Q: A loop tryptophan stands out at this site on the target, a MobA-like NTP transferase domain-containing protein from Enterobacterales.

The target sequence is: MTQIDCVITAAGLSSRMGQWKMILPWQDGIMLDASIKNARGFCSRIILVTGFRHQELAQRYIHDAQIKIVYNPDYQSGLFTSVQAGAAHVQTEYCFLTHGDLPCLDYAIFNTLWHLRGDYALMPHYQGKPGHPILLPRQRLLQASRLSHLRSMREALMAGEYRVCEINHPEIIFDIDTPEDFISLQNKTPDQLNDNP

The 90-residue minibinder starts as: QFFLSLAEARRLKGRAESYTKQQRRAVLQMLFHQLARTRGAKQAETLAALKELFAAFEAIDGPYKNALNYLGDPNPNETFEERMERIARQ

In silico complex, binder last:
Amino acid sequence: MTQIDCVITAAGLSSRMGQWKMILPWQDGIMLDASIKNARGFCSRIILVTGFRHQELAQRYIHDAQIKIVYNPDYQSGLFTSVQAGAAHVQTEYCFLTHGDLPCLDYAIFNTLWHLRGDYALMPHYQGKPGHPILLPRQRLLQASRLSHLRSMREALMAGEYRVCEINHPEIIFDIDTPEDFISLQNKTPDQLNDNP
Amino acid sequence: QFFLSLAEARRLKGRAESYTKQQRRAVLQMLFHQLARTRGAKQAETLAALKELFAAFEAIDGPYKNALNYLGDPNPNETFEERMERIARQ
């Protein structure tokens, strides 16, 4: 297990949009459970940024010593505020940044990015499409999170030093857009999601 | 955006046995999320889909003791029928 913090944004803007996907049932729990478990397979500590219904998420994960729960009271103001809240708690030189609705990111993806790390934001792409997790020095995350006048965190990261790497794993851009995707993907298990025949 | 129509629900019903028990339960829980966040005609359509799929899936899996819960469920111990009645009365 590598000594690295992973910031997972799980704050949402309302029950209708952001938090709606990640609390959907997934395997034996919810989608967020799988996103956290996958990151824990590589990362020593998870910084879980909560917002909407934060007390329920806190109660769910309160007994996991590897999860630092960070409530962002400004979550309705957008993703920049949630990334700022998480970045403030990063203690390692490098950190990963990802979202709570990406349940299929496996160990190999984290490990590949870790070996390509440098003084830049490492941004994985699948067939030219941007994905997650993003790996970068803590100081670069803090700097990018302050550029809240920009339209997106992606634009903020690209305003500094960044590097794109092609990863032949569609899971990094996985977006469950339809009920059919949700149903068909219920049984996909990254290698480290053990024990459910 | 993330909405299961009655037509799609009926297609799933026709293939109900080809899914795993976990997949069937996940669909019912998703429909409860959809029921809670919809109003008017979309809510009525969701309720119809939920009733049809619940009956078909119980015929395969056996009776469900309580409504299938999801995170943020305000009444996690109510029965399926109790939940539908509560939402329909709004």
């Amino acid at each position: 297990m590598t000594q690295i913090d992973c910031v997972i944004t799980a704050a949402g803007l309302s029950s209708r949009m952001g938090q709606w996907k990640m609390i959907l049932p997934w395997q034996d729990g919810i989608m967020l459970d799988a996103s956290i478990k996958n990151a824990r397979g590589f990362c020593s500590r998870i910084i879980l940024v909560t917002g909407f219904r934060h007390q329920e998420l806190a109660q769910r994960y309160i007994h996991d010593a590897q999860i630092k729960i960070v409530y962002n009271p400004d979550y309705q103001s957008g993703l920049f505020t949630s990334v700022q809240a998480g970045a403030a708690h990063v203690q390692t030189e490098y950190c990963f940044l990802t979202h709570g609705d990406l349940p299929c990111l496996d160990y190999a993806i984290f490990n590949t990015l870790w070996h390509l790390r440098g003084d830049y934001a490492l941004m994985p792409h699948y067939q030219g499409k941007p994905g997650h997790p993003i790996l970068l020095p803590r100081q670069r995350l803090l700097q990018a999170s302050r550029l809240s006048h920009l339209r997106s965190m992606r634009e903020a990261l690209m305003a500094g030093e960044y590097r794109v790497c092609e990863i032949n794993h569609p899971e990094i851009i996985f977006d469950i857009d339809t009920p059919e995707d949700f149903i068909s993907l219920q049984n996909k298990t990254p290698d480290q999601l053990n024990d459910n025949p | 955006q993330f909405f299961l129509s009655l037509a799609e629900a009926r297609r799933l019903k026709g293939r109900a046995e080809s899914y795993t028990k976990q997949q069937r339960r996940a669909v019912l829980q998703m429909l409860f999320h959809q029921l809670a966040r919809t109003r008017g005609a979309k809510q009525a359509e969701t309720l119809a889909a939920l009733k049809e799929l619940f009956a078909a899936f119980e015929a395969i899996d056996g009776p469900y003791k309580n409504a299938l819960n999801y995170l943020g469920d305000p009444n996690p111990n109510e029965t399926f029928e109790e939940r539908m009645e509560r939402i329909a009365r709004q």

What kind of evidence is there?

A: Every structure and binding effect described here is computed, not measured.

Q: What does L4F/Q22R/A67V/L71F do to the binder?

A: It is predicted to be helpful and becomes the current lead. The starting binder has no reliable placement. Now its loop residue F71 lies against target I23, I30, R53, E56 and L57, and F4 meets target P179. Binder R22 grazes target Q27 and Q186, while V67 makes no lasting contact. The new rings plausibly supply nonpolar anchors, though no mutation is isolated.

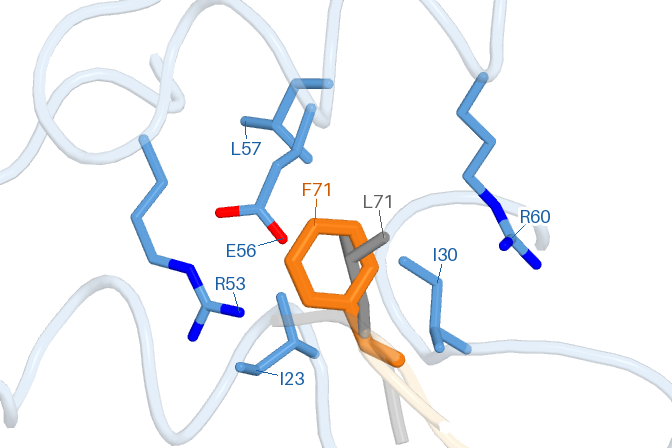
L71F is shown with the old side chain gray, the new one orange, and target I23, I30, R53, E56, L57 and R60 blue. These views use one predicted model apiece and draw its polar contacts as dashes; a bond that most other predictions lack is treated as absent in the text.

Q: And K21P/R22Q/F71E?

A: This candidate is predicted to be very harmful, and no dependable pose remains. Glutamate puts charge where F71 covered the target's I23, I30 and L57. Binder K21 has no steady contact to lose, but proline could distort helix 2.

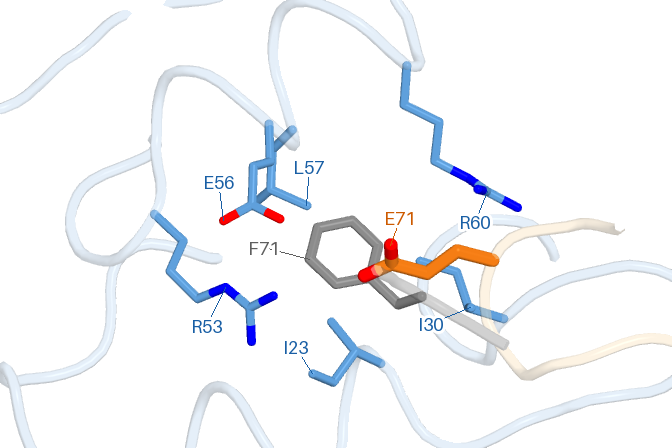
F71E is overlaid on the earlier pose near target I23, I30, E56 and L57.

Q: How does Q1H/R22E/H33T/K65D fare?

A: It is predicted to be harmful, leaving the placement uncertain. In the current lead, Q1, R22 and H33 only brush the target, and K65 has no stable partner. Such light contacts explain little, though the added negative charge may matter.

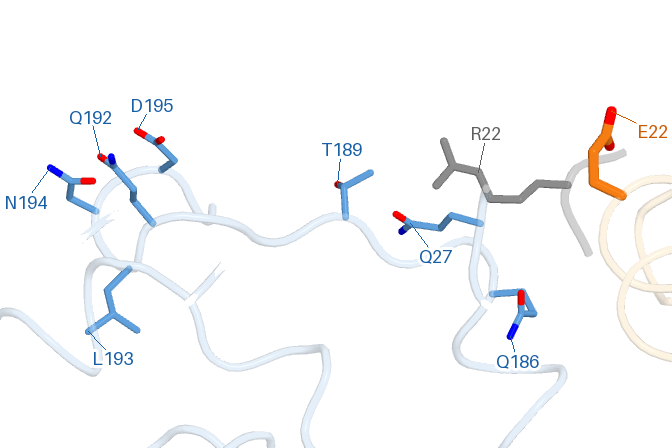
R22E appears with target Q27, Q186 and D195.

Q: What about L12P/H33R/N66Q?

A: The set is predicted to be very harmful, with no clear docking position. Proline may break helix 1, where L12 rested on target I183. Arginine brings charge to where H33 skimmed target I23 and L24. Binder N66 had no regular contact.

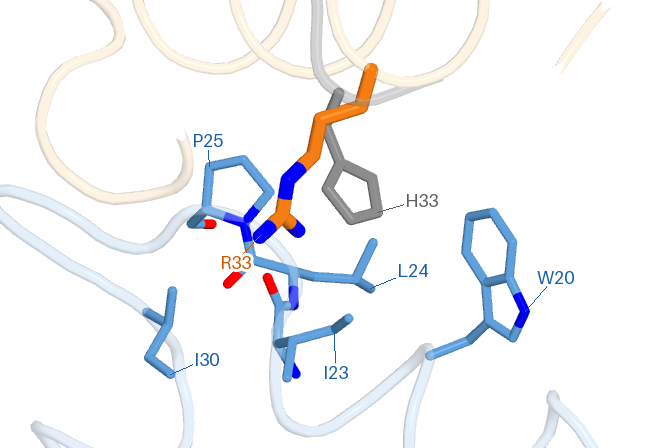
H33R is placed on the earlier pose beside target I23, L24 and P25.

Q: What comes of E8I/K21R?

A: Predicted to be very helpful, both mutations join the current lead. In helix 1, I8 keeps E8's contact with target P179, offering a nonpolar match for the proline ring. In helix 2, where K21 was unengaged, R21 hydrogen-bonds to target N196 and touches P197. Binder F4 also gains target F182, M30 gains target L24, and Q29 bonds to the target's Q27 backbone. Either mutation could be responsible.

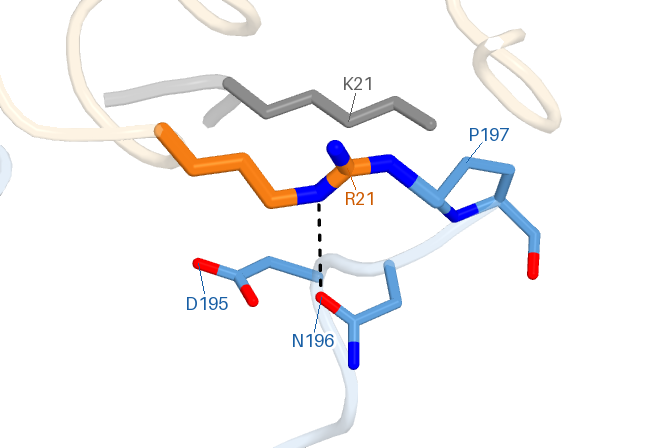
K21R is drawn with target D195, N196 and P197.

Q: And Y19M/A26L?

A: That pair is predicted to be very harmful. Loop residue Y19 leaned on target I183, which methionine hardly reaches. Binder L26 adds target P25 to alanine's F182 and Q186 contacts, and F2 gains target K21. However, F4 loses target F182, Q23 loses target Q186, and Q29 loses its backbone hydrogen bond. Extra bulk on helix 2 may unseat its neighbours.

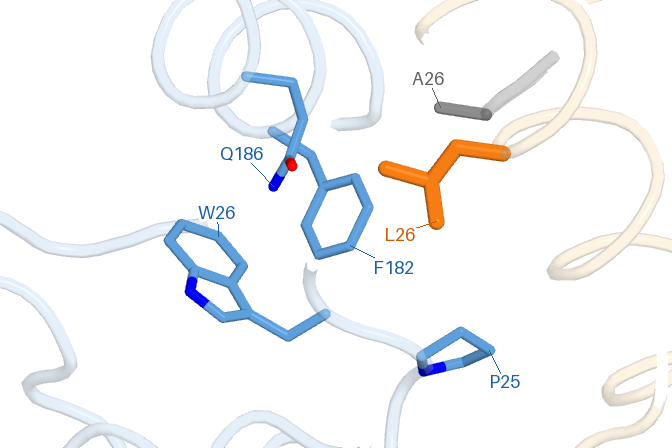
A26L is shown among target P25, W26, F182 and Q186.

Q: What happens with R37I/G62L/P63Y/F71H?

A: They are predicted to be very harmful together, and the pose becomes unreliable. Binder R37 only grazed target I23, and G62 and P63 held no contact. F71 nestled against target W20, I23, I30 and E56, so the smaller, more polar histidine is a reasonable suspect.

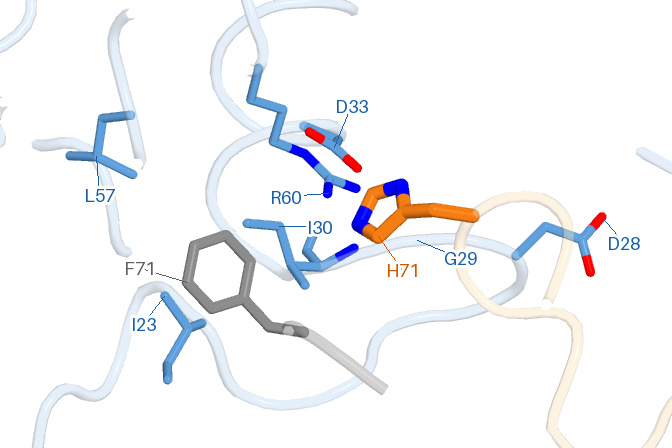
F71H is superimposed on the earlier pose near target I23, I30 and L57.

Q: How about V27D/P63F?

A: This is predicted to be very harmful, leaving no settled arrangement. V27, on helix 2, touched target I183, and burying aspartate there is probably costly. Replacing the binder's loop proline could also contribute.

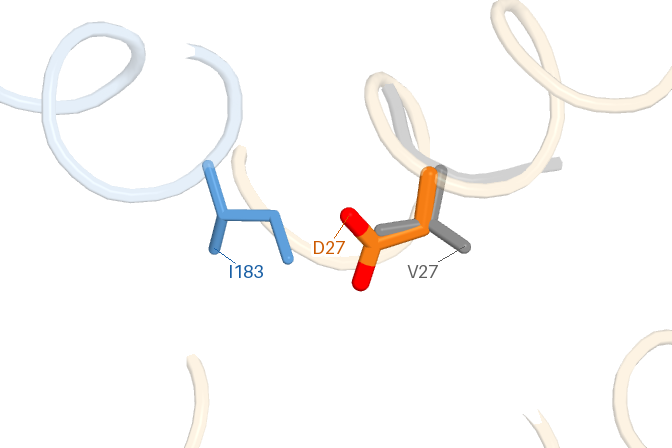
V27D is laid onto the earlier pose beside target I183.

Q: And F3Y/F4Y/M30R/F71V?

A: The combination is predicted to be very harmful, with no trustworthy pose. Binder F3 merely brushed target P179, but F4 covered target P179, F182 and I183, and M30 sat on target L24, P25 and F182. Hydroxyls and a charge likely suit these oily surfaces poorly, while valine offers less reach than F71.

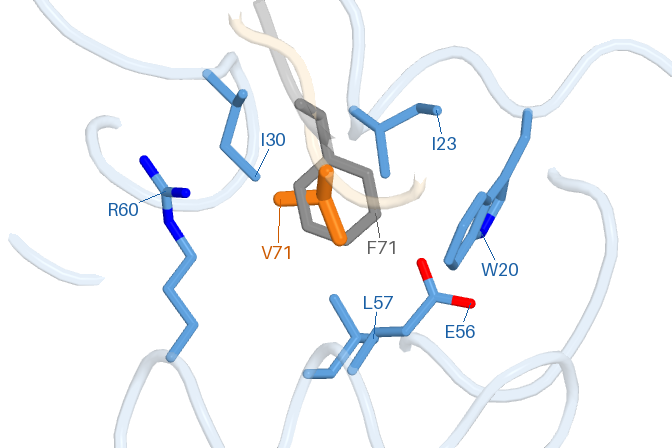
F71V appears with target W20, I23, I30, E56 and L57.

Q: What does Q23M/R37L do?

A: It is predicted to be very harmful. On helix 2, methionine keeps Q23's contacts with target I183 and Q186, but loses N187 and cannot donate the hydrogen bond to the I183 backbone. Binder L37 trades a faint touch on target I23 for packing against W20 and F52, yet F2, F4 and V27 lose target D177, F182 and I183, respectively. The new packing apparently fails to compensate.

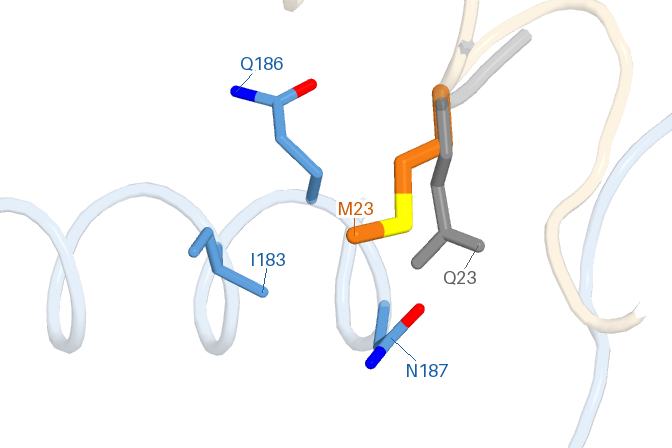
Q23M is shown near target I183, Q186 and N187, with the old binder laid onto the new pose.

Q: What about F2L/R22K/R25G/K65D?

A: This candidate is predicted to be very harmful, and the binder shifts. Its smaller loop residue L2 gives up target L24 and D177. K22 swaps arginine's bond to the target's Q186 backbone for a salt bridge with D28. G25 loses the bond to the target's Q27 backbone, as does Q29, and D65 leaves target P197. Glycine may also loosen helix 2.

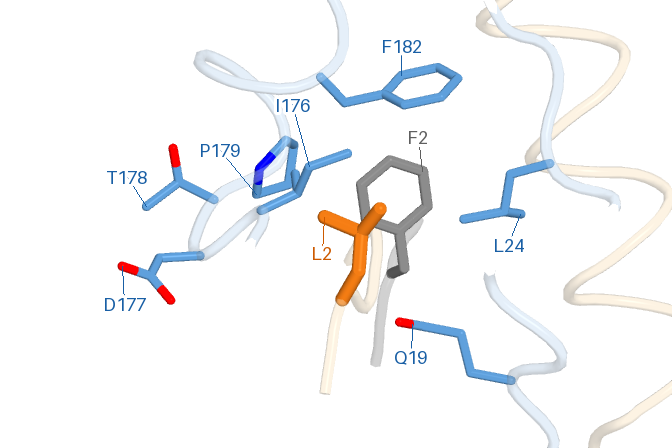
F2L is drawn with target L24, I176, D177, P179 and F182.

Q: And F2L/V27A/H33F?

A: These are predicted to be helpful and are carried into the current lead. Binder L2 retains target I176, T178, P179 and F182, and T20 gains target N187. Target I183 loses binder L12 and is only grazed by A27. On helix 2, F33 drops histidine's contact with target I23 but keeps L24 and P25, which may prefer its less polar ring. The contacts alone do not explain the gain, but F2L is evidently tolerated here.

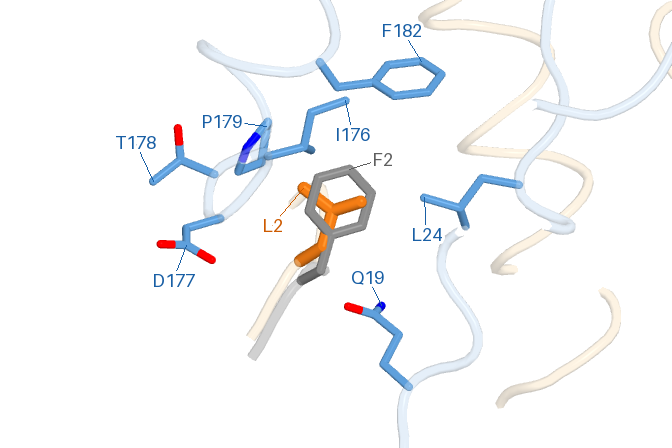
F2L appears beside target I176, T178, P179 and F182.

Q: How does R22T/Q23Y/N69Y turn out?

A: It is predicted to be very harmful, without a convincing placement. Binder R22 and Q23 bonded to the target backbone at Q186 and I183. Short threonine and bulky tyrosine probably cannot reproduce that geometry. Binder N69 had no steady partner.

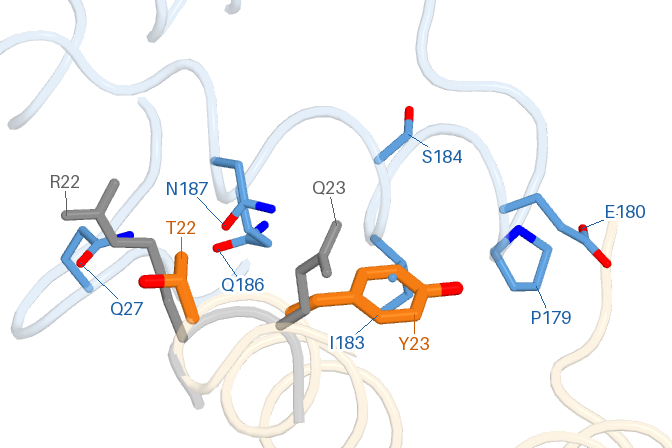
R22T/Q23Y is overlaid on the earlier pose near target Q27, I183, Q186 and N187.

Q: What of R22K/A27I/F71N?

A: Together they are predicted to be very harmful. Binder I27 and L12 regain packing on target I183, but K22 bonds to the target backbone at T189 instead of Q186, and T20 loses target N187. N71 abandons the whole patch F71 covered and just skims target R60, plausibly the main cost.

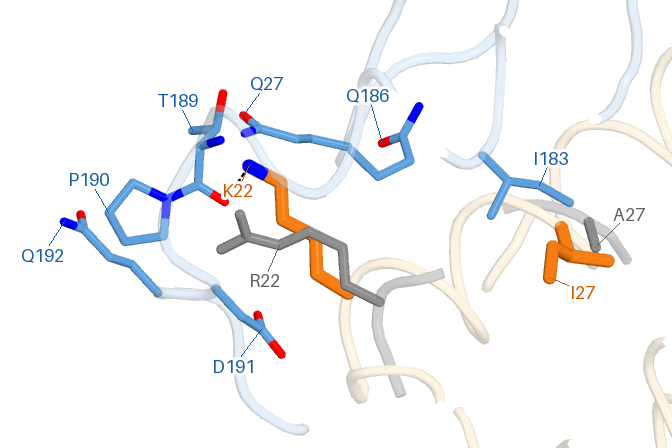
R22K/A27I is shown with target Q27, I183, Q186 and T189.

Q: And Q23T/N69V?

A: The pair is predicted to be very harmful. T23 touches target I183 and hydrogen-bonds to N187, but lacks glutamine's backbone bond. Although binder L12 regains target I183, T20, R22 and R25 all lose interactions. Binder position 69 stays unengaged, so shortening Q23 seems the likelier cause.

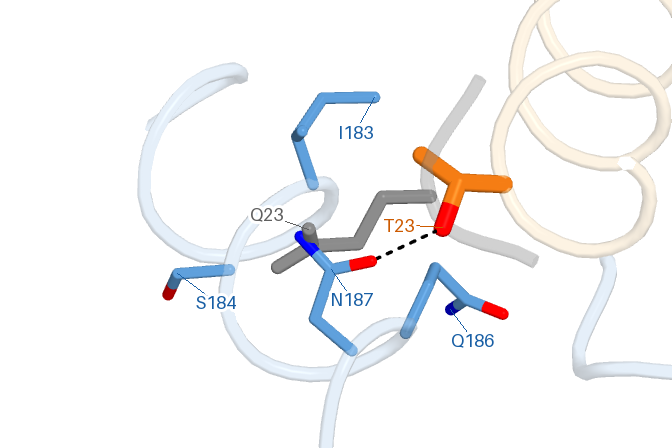
Q23T is drawn with target I183, S184, Q186 and N187.

Q: Which design is best overall?

A: The one carrying F2L/L4F/E8I/K21R/Q22R/V27A/H33F/A67V/L71F, which is predicted to be far better than the start and has a confidently modelled interface.

Its sequence is: QLFFSLAIARRLKGRAESYTRRQRRAALQMLFFQLARTRGAKQAETLAALKELFAAFEAIDGPYKNVLNYFGDPNPNETFEERMERIARQ

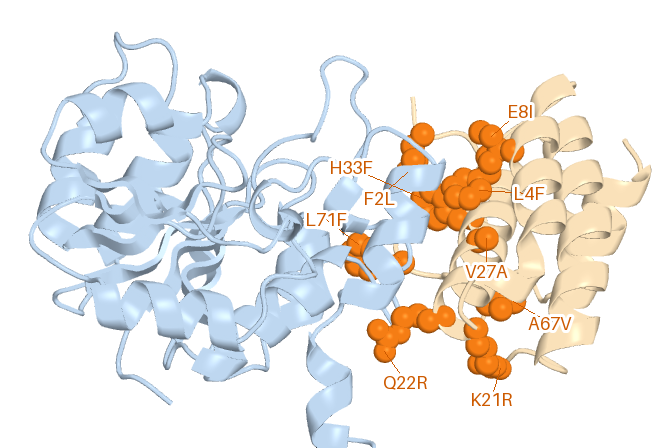
The final complex has the target pale blue, the binder pale orange, and side chains that differ from the start as orange spheres.

Q: What does this target want from a binder?

A: The predictions favor nonpolar cover in three places: binder F71 against target W20, I23, I30 and L57; binder L2, F4 and I8 around target P179 and F182; and binder M30 and F33 over target L24 and P25. Binder Y19 adds an aromatic contact with target I183.

They also favor long hydrogen-bond donors on helix 2, with R22, Q23, R25 and Q29 reaching the target backbone at Q186, I183 and Q27. Binder R11 and R25 form salt bridges with target E180 and D28, while small alanines suffice at binder positions 26 and 27.

Because the mutations come in groups, individual preferences are inferences. Still, the predictions argue against smaller or polar replacements for the binder's F71, charge at 27 or 30, bulk at 26, proline within the helices, and giving up backbone hydrogen bonds for other contacts.